The surface this binder covers, on an ANTAR domain-containing protein from Mycobacteriaceae, is built mostly of helices, with a short loop between two of them. It offers a nonpolar patch of isoleucine, phenylalanine, alanine and valine, along with several arginines and acidic side chains.

The target sequence is: MSKAGRGADPTSRRIIDMAIGVLIGWRGCSEREAFDEIAGAVRETGIGIGSIAGALVDLASGVEQSAPHHRAQALRVWADAIPGRPAPLTTPSS

The starting design, a 70-residue helical minibinder, is: SEEEEIRRIIEEARRRYPGSPGALRLERLLLVAEMVENPEDAEIVREWILRALREEARRHRRARGGRAAQ

The predicted pose of the binder on its target:
């Protein structure tokens, strides 16, 4: 359990706080607005707040430890917030 | 307990300021706390609810020059 897995942090608080910081940096929003976005993602996706926050942090850090479904949902929710966009979705529009 | 106290405070804020952004946000956060399956995650959301309640009380006190006792 604690030997093999990564992704699930024993303290979801750290992951959620990190995700808040990511959104503050990406959007220039308040801490409250950042948390509200994460909470809204929970309501939209049904994914637990620690898991969806972890997926967001993974996107920001370039780490792929989140379950593929969680990562895909985080990408959908926050596609417009990611600076420069992730490499795998390049569809040049101009 | 803290959960009962939090719900009471949120219900009071909703009744007192039925359209305020702070009250609506607190209501939505409580719903999220109920939606998350992991009890540790739900507790984290409740901690954010408490922080938001304290900030709302402090905002009202600051604007009026008073202090909110919790």
């Amino acid at each position: 359990m604690s030997k093999a897995g990564r992704g699930a942090d024993p303290t979801s608080r750290r992951i959620i706080d990190m995700a808040i910081g990511v959104l503050i940096g990406w959007r220039g929003c308040s801490e409250r607005e950042a948390f509200d976005e994460i909470a809204g993602a929970v309501r939209e996706t049904g994914i637990g707040i620690g898991s969806i926050a972890g997926a967001l942090v993974d996107l920001a850090s370039g780490v792929e430890q989140s379950a593929p479904h969680h990562r895909a949902q985080a990408l959908r929710v926050w596609a417009d917030a990611i600076p420069g966009r992730p490499a795998p979705l390049t569809t040049p529009s101009s | 307990s803290e959960e009962e106290e939090i719900r009471r405070i949120i219900e009071e804020a909703r009744r007192r300021y039925p359209g305020s952004p702070g009250a609506l946000r607190l209501e939505r956060l409580l719903l999220v706390a109920e939606m998350v399956e992991n009890p540790e995650d739900a507790e984290i959301v409740r901690e954010w609810i408490l922080r938001a309640l304290r900030e709302e009380a402090r905002r009202h006190r600051r604007a009026r020059g008073g202090r909110a006792a919790q």

All structures and outcomes here are computed predictions, untested by experiment. Each round edits the binder, starting from the best design so far, and is judged against that design.

What happens with R25K, when the arginine on the binder's second helix forms a salt bridge with target D36 but lies near the positive target R32? The edit is disfavored by the calculation. Lysine keeps the salt bridge and loses the contact with R32, suggesting that arginine's packing is worth the charge repulsion.

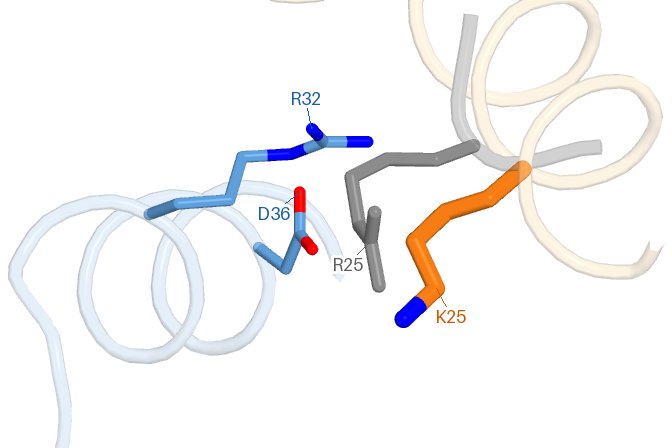
R25K is shown beside target R32 and D36, with the old side chain gray, the new one orange and target residues blue. Only one of the repeated predictions is pictured each time, with dashes for its possible hydrogen bonds; some don't hold up in repeat predictions, and the text doesn't count them.

How do D41E, I44V and W48R fare together? On the third helix, D41 contacts target S12, I49 and G50, I44 meets target S12, R13 and I16, and W48 covers target I20, E31 and F35. The trio is predicted to impair binding severely. No reliable bound arrangement emerges, and the blame cannot be divided.

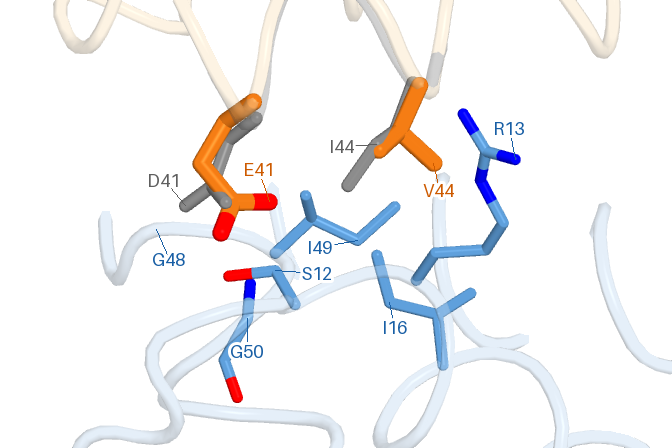
D41E and I44V are overlaid on the earlier design's pose near target S12, R13, I16 and I49.

Can W48M alone stand in for the tryptophan against target I20, E31 and F35? The variant is far inferior by the score and cannot be placed with confidence. A flexible methionine probably cannot replace the ring's broad, rigid surface.

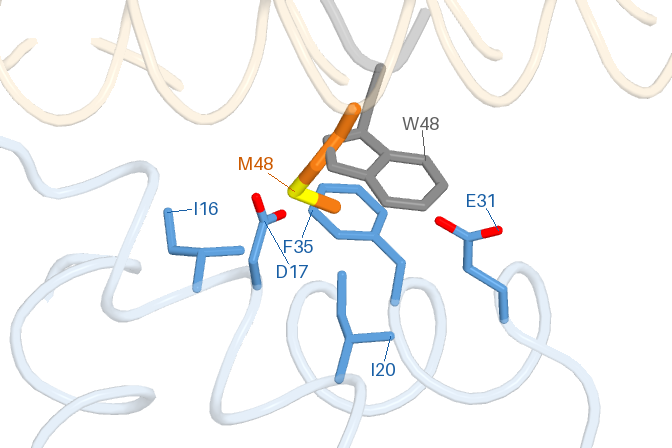
W48M is overlaid on the earlier design's pose near target I20, E31 and F35.

What if R25K, at the contact with target R32 and D36, comes with E56D, where a third-helix glutamate only grazes target R32? The pair is predicted to be strongly deleterious, leaving the docking uncertain. R25K alone costs less, so E56D seems to add harm, perhaps because aspartate suits helices poorly.

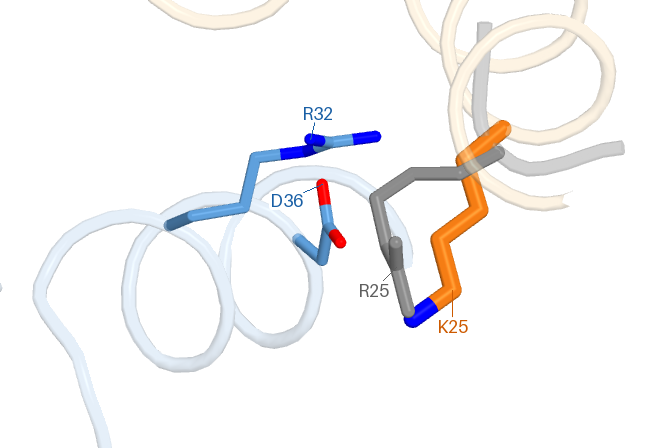
R25K appears with target R32 and D36.

What does D41E do by itself, lengthening a residue that rests on target I49 and hydrogen bonds to target S12 and the G50 backbone? It is predicted to improve binding and is carried forward. Glutamate keeps the I49 and G50 contacts but gives up S12. Meanwhile binder E40 gains contact with target P10 and a hydrogen bond to the target R13 backbone, which may explain the benefit.

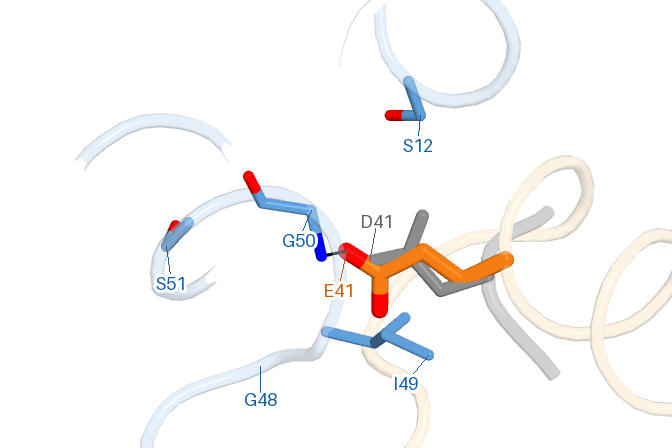
D41E is shown among target S12, I49 and G50.

Where does R28L with E41D lead? R28, on the second helix, leans on the like-charged target R43, while E41 touches target I49 and G50. The combination is predicted to be neutral and is not kept. Leucine nestles against target A39, G40 and R43, and aspartate regains target S12, but binder E40 loses contacts. A gain from leucine plausibly offsets the cost of undoing D41E.

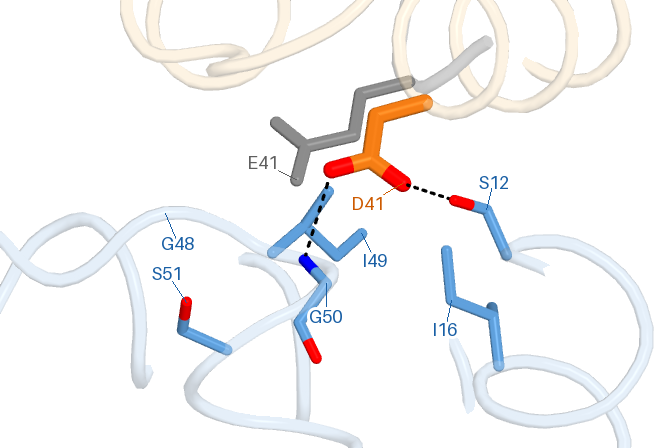
E41D is shown near target S12, I49 and G50.

How does W48L fare, with the tryptophan now lying against target E31, R32 and F35? It is expected to reduce affinity sharply. The binder has no dependable placement, which suggests that being nonpolar is not enough here and that size or shape matters.

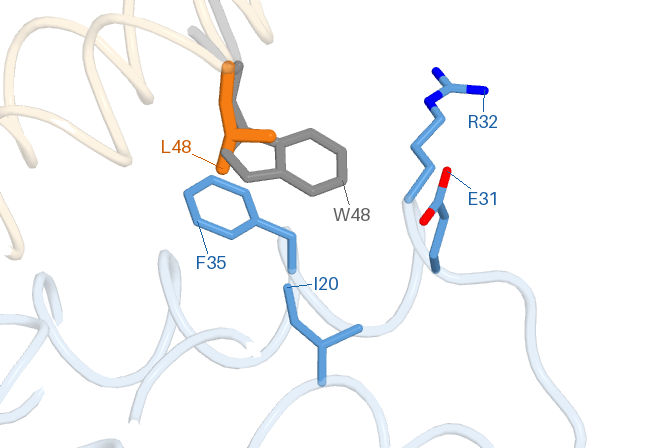
W48L is overlaid on the earlier design's pose beside target E31, R32 and F35.

What comes of shortening two neighbors with E40D and E41T? E40 touches target P10, S12 and R13, bonding to the backbone of the latter two, and E41 meets target I49 and G50. The calculation strongly disfavors the pair and settles on no clear complex. Shorter side chains may fail to reach the target backbone, though neither edit is tested alone.

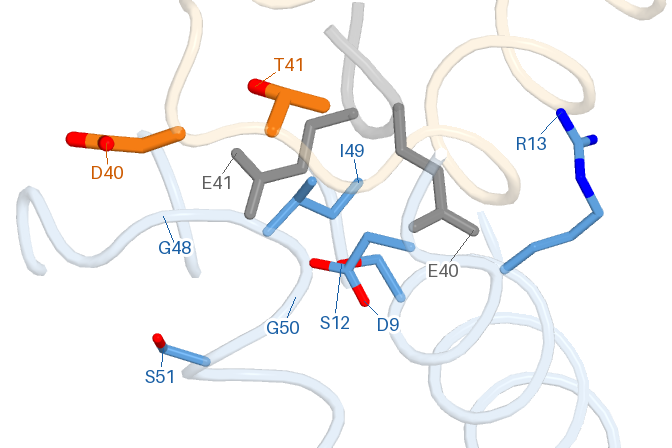
E40D and E41T are overlaid on the earlier design's pose near target S12, R13, I49 and G50.

And E37A with W48R, changing a loop residue that touches target G48 and the ring on target E31, R32 and F35? This variant is far inferior by the score. Alanine makes no lasting contact, while arginine still meets F35 and forms a salt bridge with E31. That bridge apparently cannot repay the combined losses, which include contacts of binder E40.

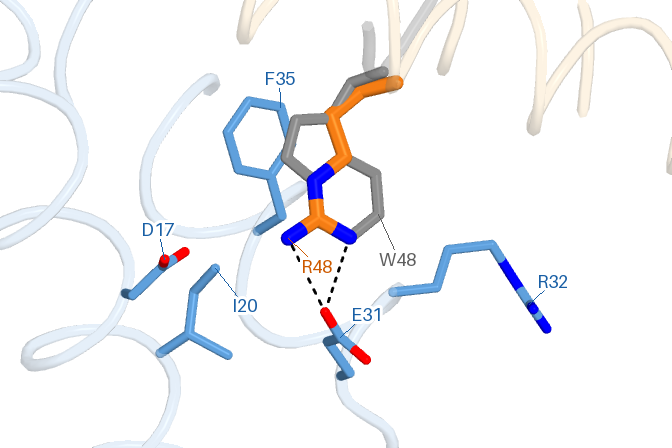
W48R is shown with target I20, E31, R32 and F35.

What follows when R28L, facing target R43, joins I10V in the first helix and V36A in a loop, two positions without steady target contact? The set is predicted to be beneficial, and all three edits enter the best design so far. L28 lies on target A39, G40 and R43, binder V32 and V45 gain target I49, and V10 and A36 stay out of contact. Trading repulsion for nonpolar packing is a likely reason, though the other two edits may contribute.

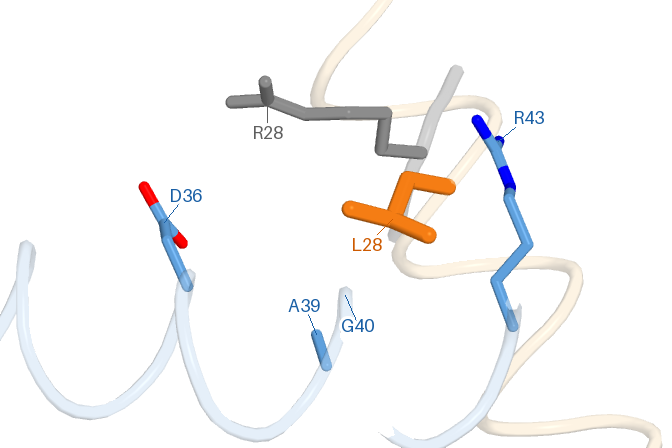
R28L is shown against target A39, G40 and R43.

How do R25E, L28R and W48F combine? R25 contacts target R32 and D36, L28 covers target A39, G40 and R43, and W48 meets target E31, R32 and F35. Together the edits are predicted to impair binding. Phenylalanine reaches target I20 and F35, but E25 and R28 sit near like charges, target D36 and R43 respectively. Repulsion may be responsible, and the smaller ring's own effect is unresolved.

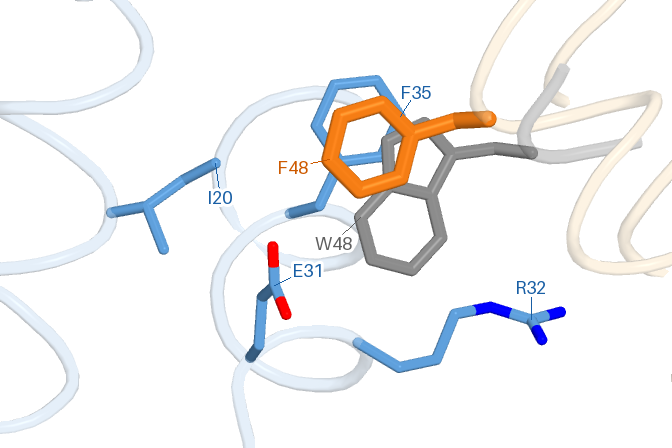
W48F appears beside target I20, E31, R32 and F35.

What about V32Y, enlarging a second-helix valine that sits among target A39, V42 and I49? A large loss of affinity is expected. Tyrosine lies against target A39, G40 and R43 instead, and binder V45 loses target I49. The ring is probably too bulky for the valine's niche.

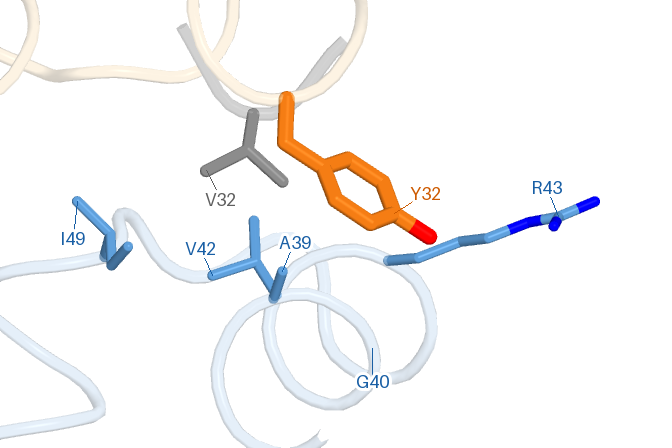
V32Y is shown among target A39, V42, R43 and I49.

What happens when R25E, E27R and L28E rearrange the second helix's charges? R25 touches target R32 and D36, E27 brushes target R43, and L28 rests on target A39, G40 and R43. The result is strongly disfavored by the calculation. E25 and E28 form salt bridges with target R32 and R43 respectively, while R27 finds no steady partner. Repulsion between E25 and target D36, plus the lost leucine packing, may outweigh those bridges.

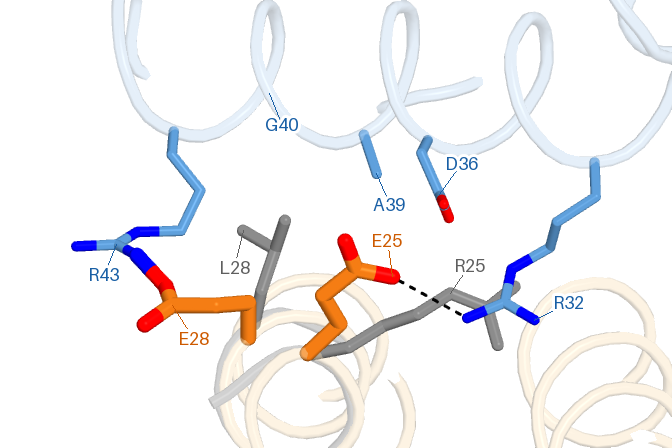
R25E and L28E are shown with target R32, D36 and R43.

Do the nonpolar edits R25L and E40M suit the sites where R25 pairs with target D36 and E40 hydrogen bonds to target T11, S12 and R13? They are predicted to be highly deleterious. Leucine touches D36 without a salt bridge, and methionine only skims target D9. Lost polar contacts at either site could account for this.

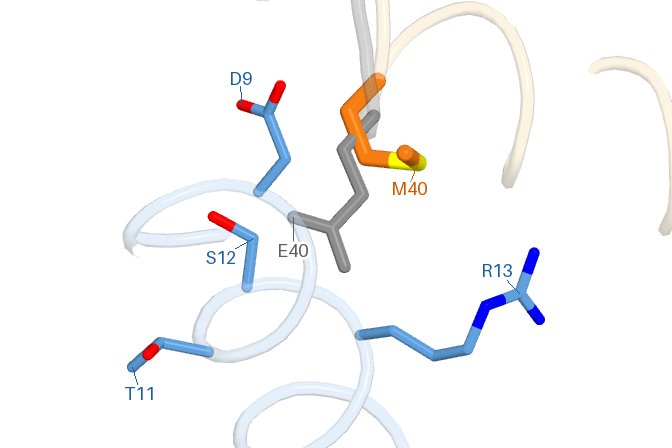
E40M is shown near target D9, T11, S12 and R13.

What does E41D alone do now, at the contact with target I49 and G50? Predicted binding is about unchanged, and E41 stays. Aspartate keeps the I49 packing and the G50 backbone bond, which seemingly suffices even though binder E40 loses some contacts.

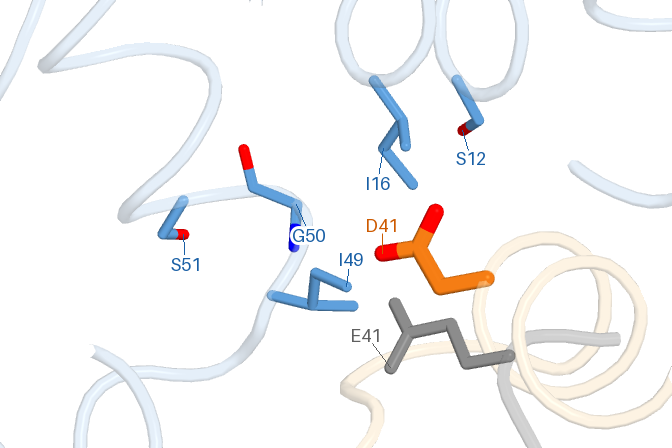
E41D appears with target S12, I49 and G50.

How does the present design take W48L, with the tryptophan still on target E31, R32 and F35? The variant is inferior by the score, though the drop is smaller than before. Leucine retains only F35, and binder I44 and V45 also lose contacts, so the large ring may help seat the whole third helix.

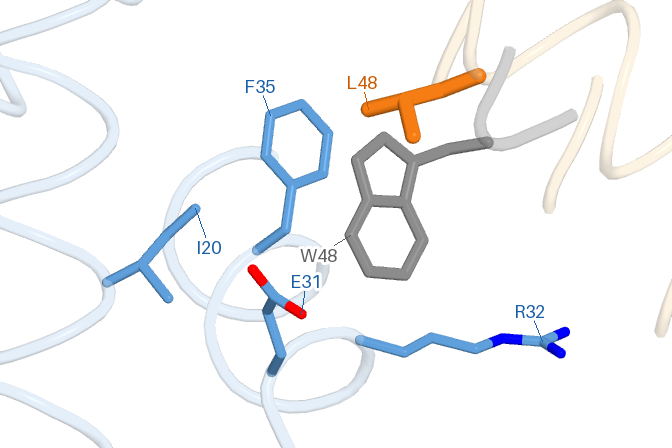
W48L is shown beside target I20, E31, R32 and F35.

What is the effect of E47N, which replaces a third-helix glutamate that forms a salt bridge with target R13? It is predicted to be neutral and is not adopted. Asparagine holds no steady contact, so the bridge probably contributes little, as is common for ion pairs exposed to water.

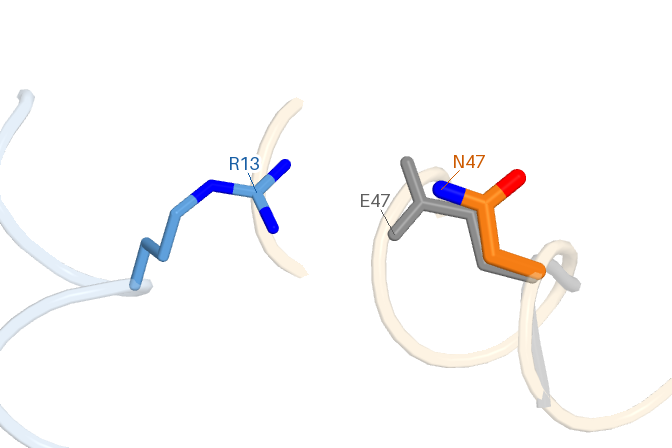
E47N is shown with target R13.

What if E41D, beside target I49 and G50, is paired with L53A, at a third-helix leucine with no regular target contact? The pair is expected to enhance affinity and is kept. D41 retains both contacts and hydrogen bonds to target S12, binder E37 gains a bond to the target G48 backbone, and A53 stays off the interface. Since E41D alone is neutral, L53A seems to matter, by itself or in combination, but the contacts do not show how.

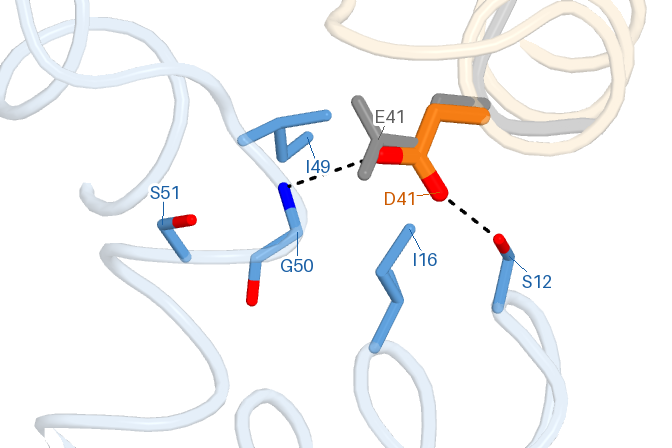
E41D is shown among target S12, I49, G50 and S51.

This design is the best overall and is far superior to the start by the score. It carries I10V, R28L, V36A and L53A, with position 41 back at its original aspartate.

Its sequence is: SEEEEIRRIVEEARRRYPGSPGALRLELLLLVAEMAENPEDAEIVREWILRAAREEARRHRRARGGRAAQ

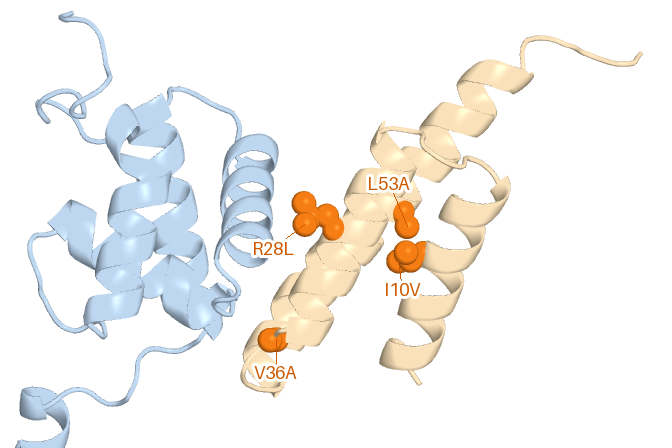
The whole final complex is shown with the target pale blue, the binder pale orange and the side chains that differ from the start as orange spheres.

Against this target, the predictions favor a nonpolar center of well-matched side chains. That means tryptophan at binder position 48 over target F35, a compact valine at 32 among target A39, V42 and I49, and leucine at 28 against target A39, G40 and R43. Binder L29, I44 and V45 complete this surface, though none is tested alone.

Around it, they favor arginine at 25 for target D36, either acidic residue at 41 for the target G50 backbone and, less certainly, glutamates at 37 and 40. The salt bridge from position 47 appears dispensable. They disfavor shrinking the side chain at 48, placing a bulky ring at 32, and giving up nonpolar packing for new salt bridges.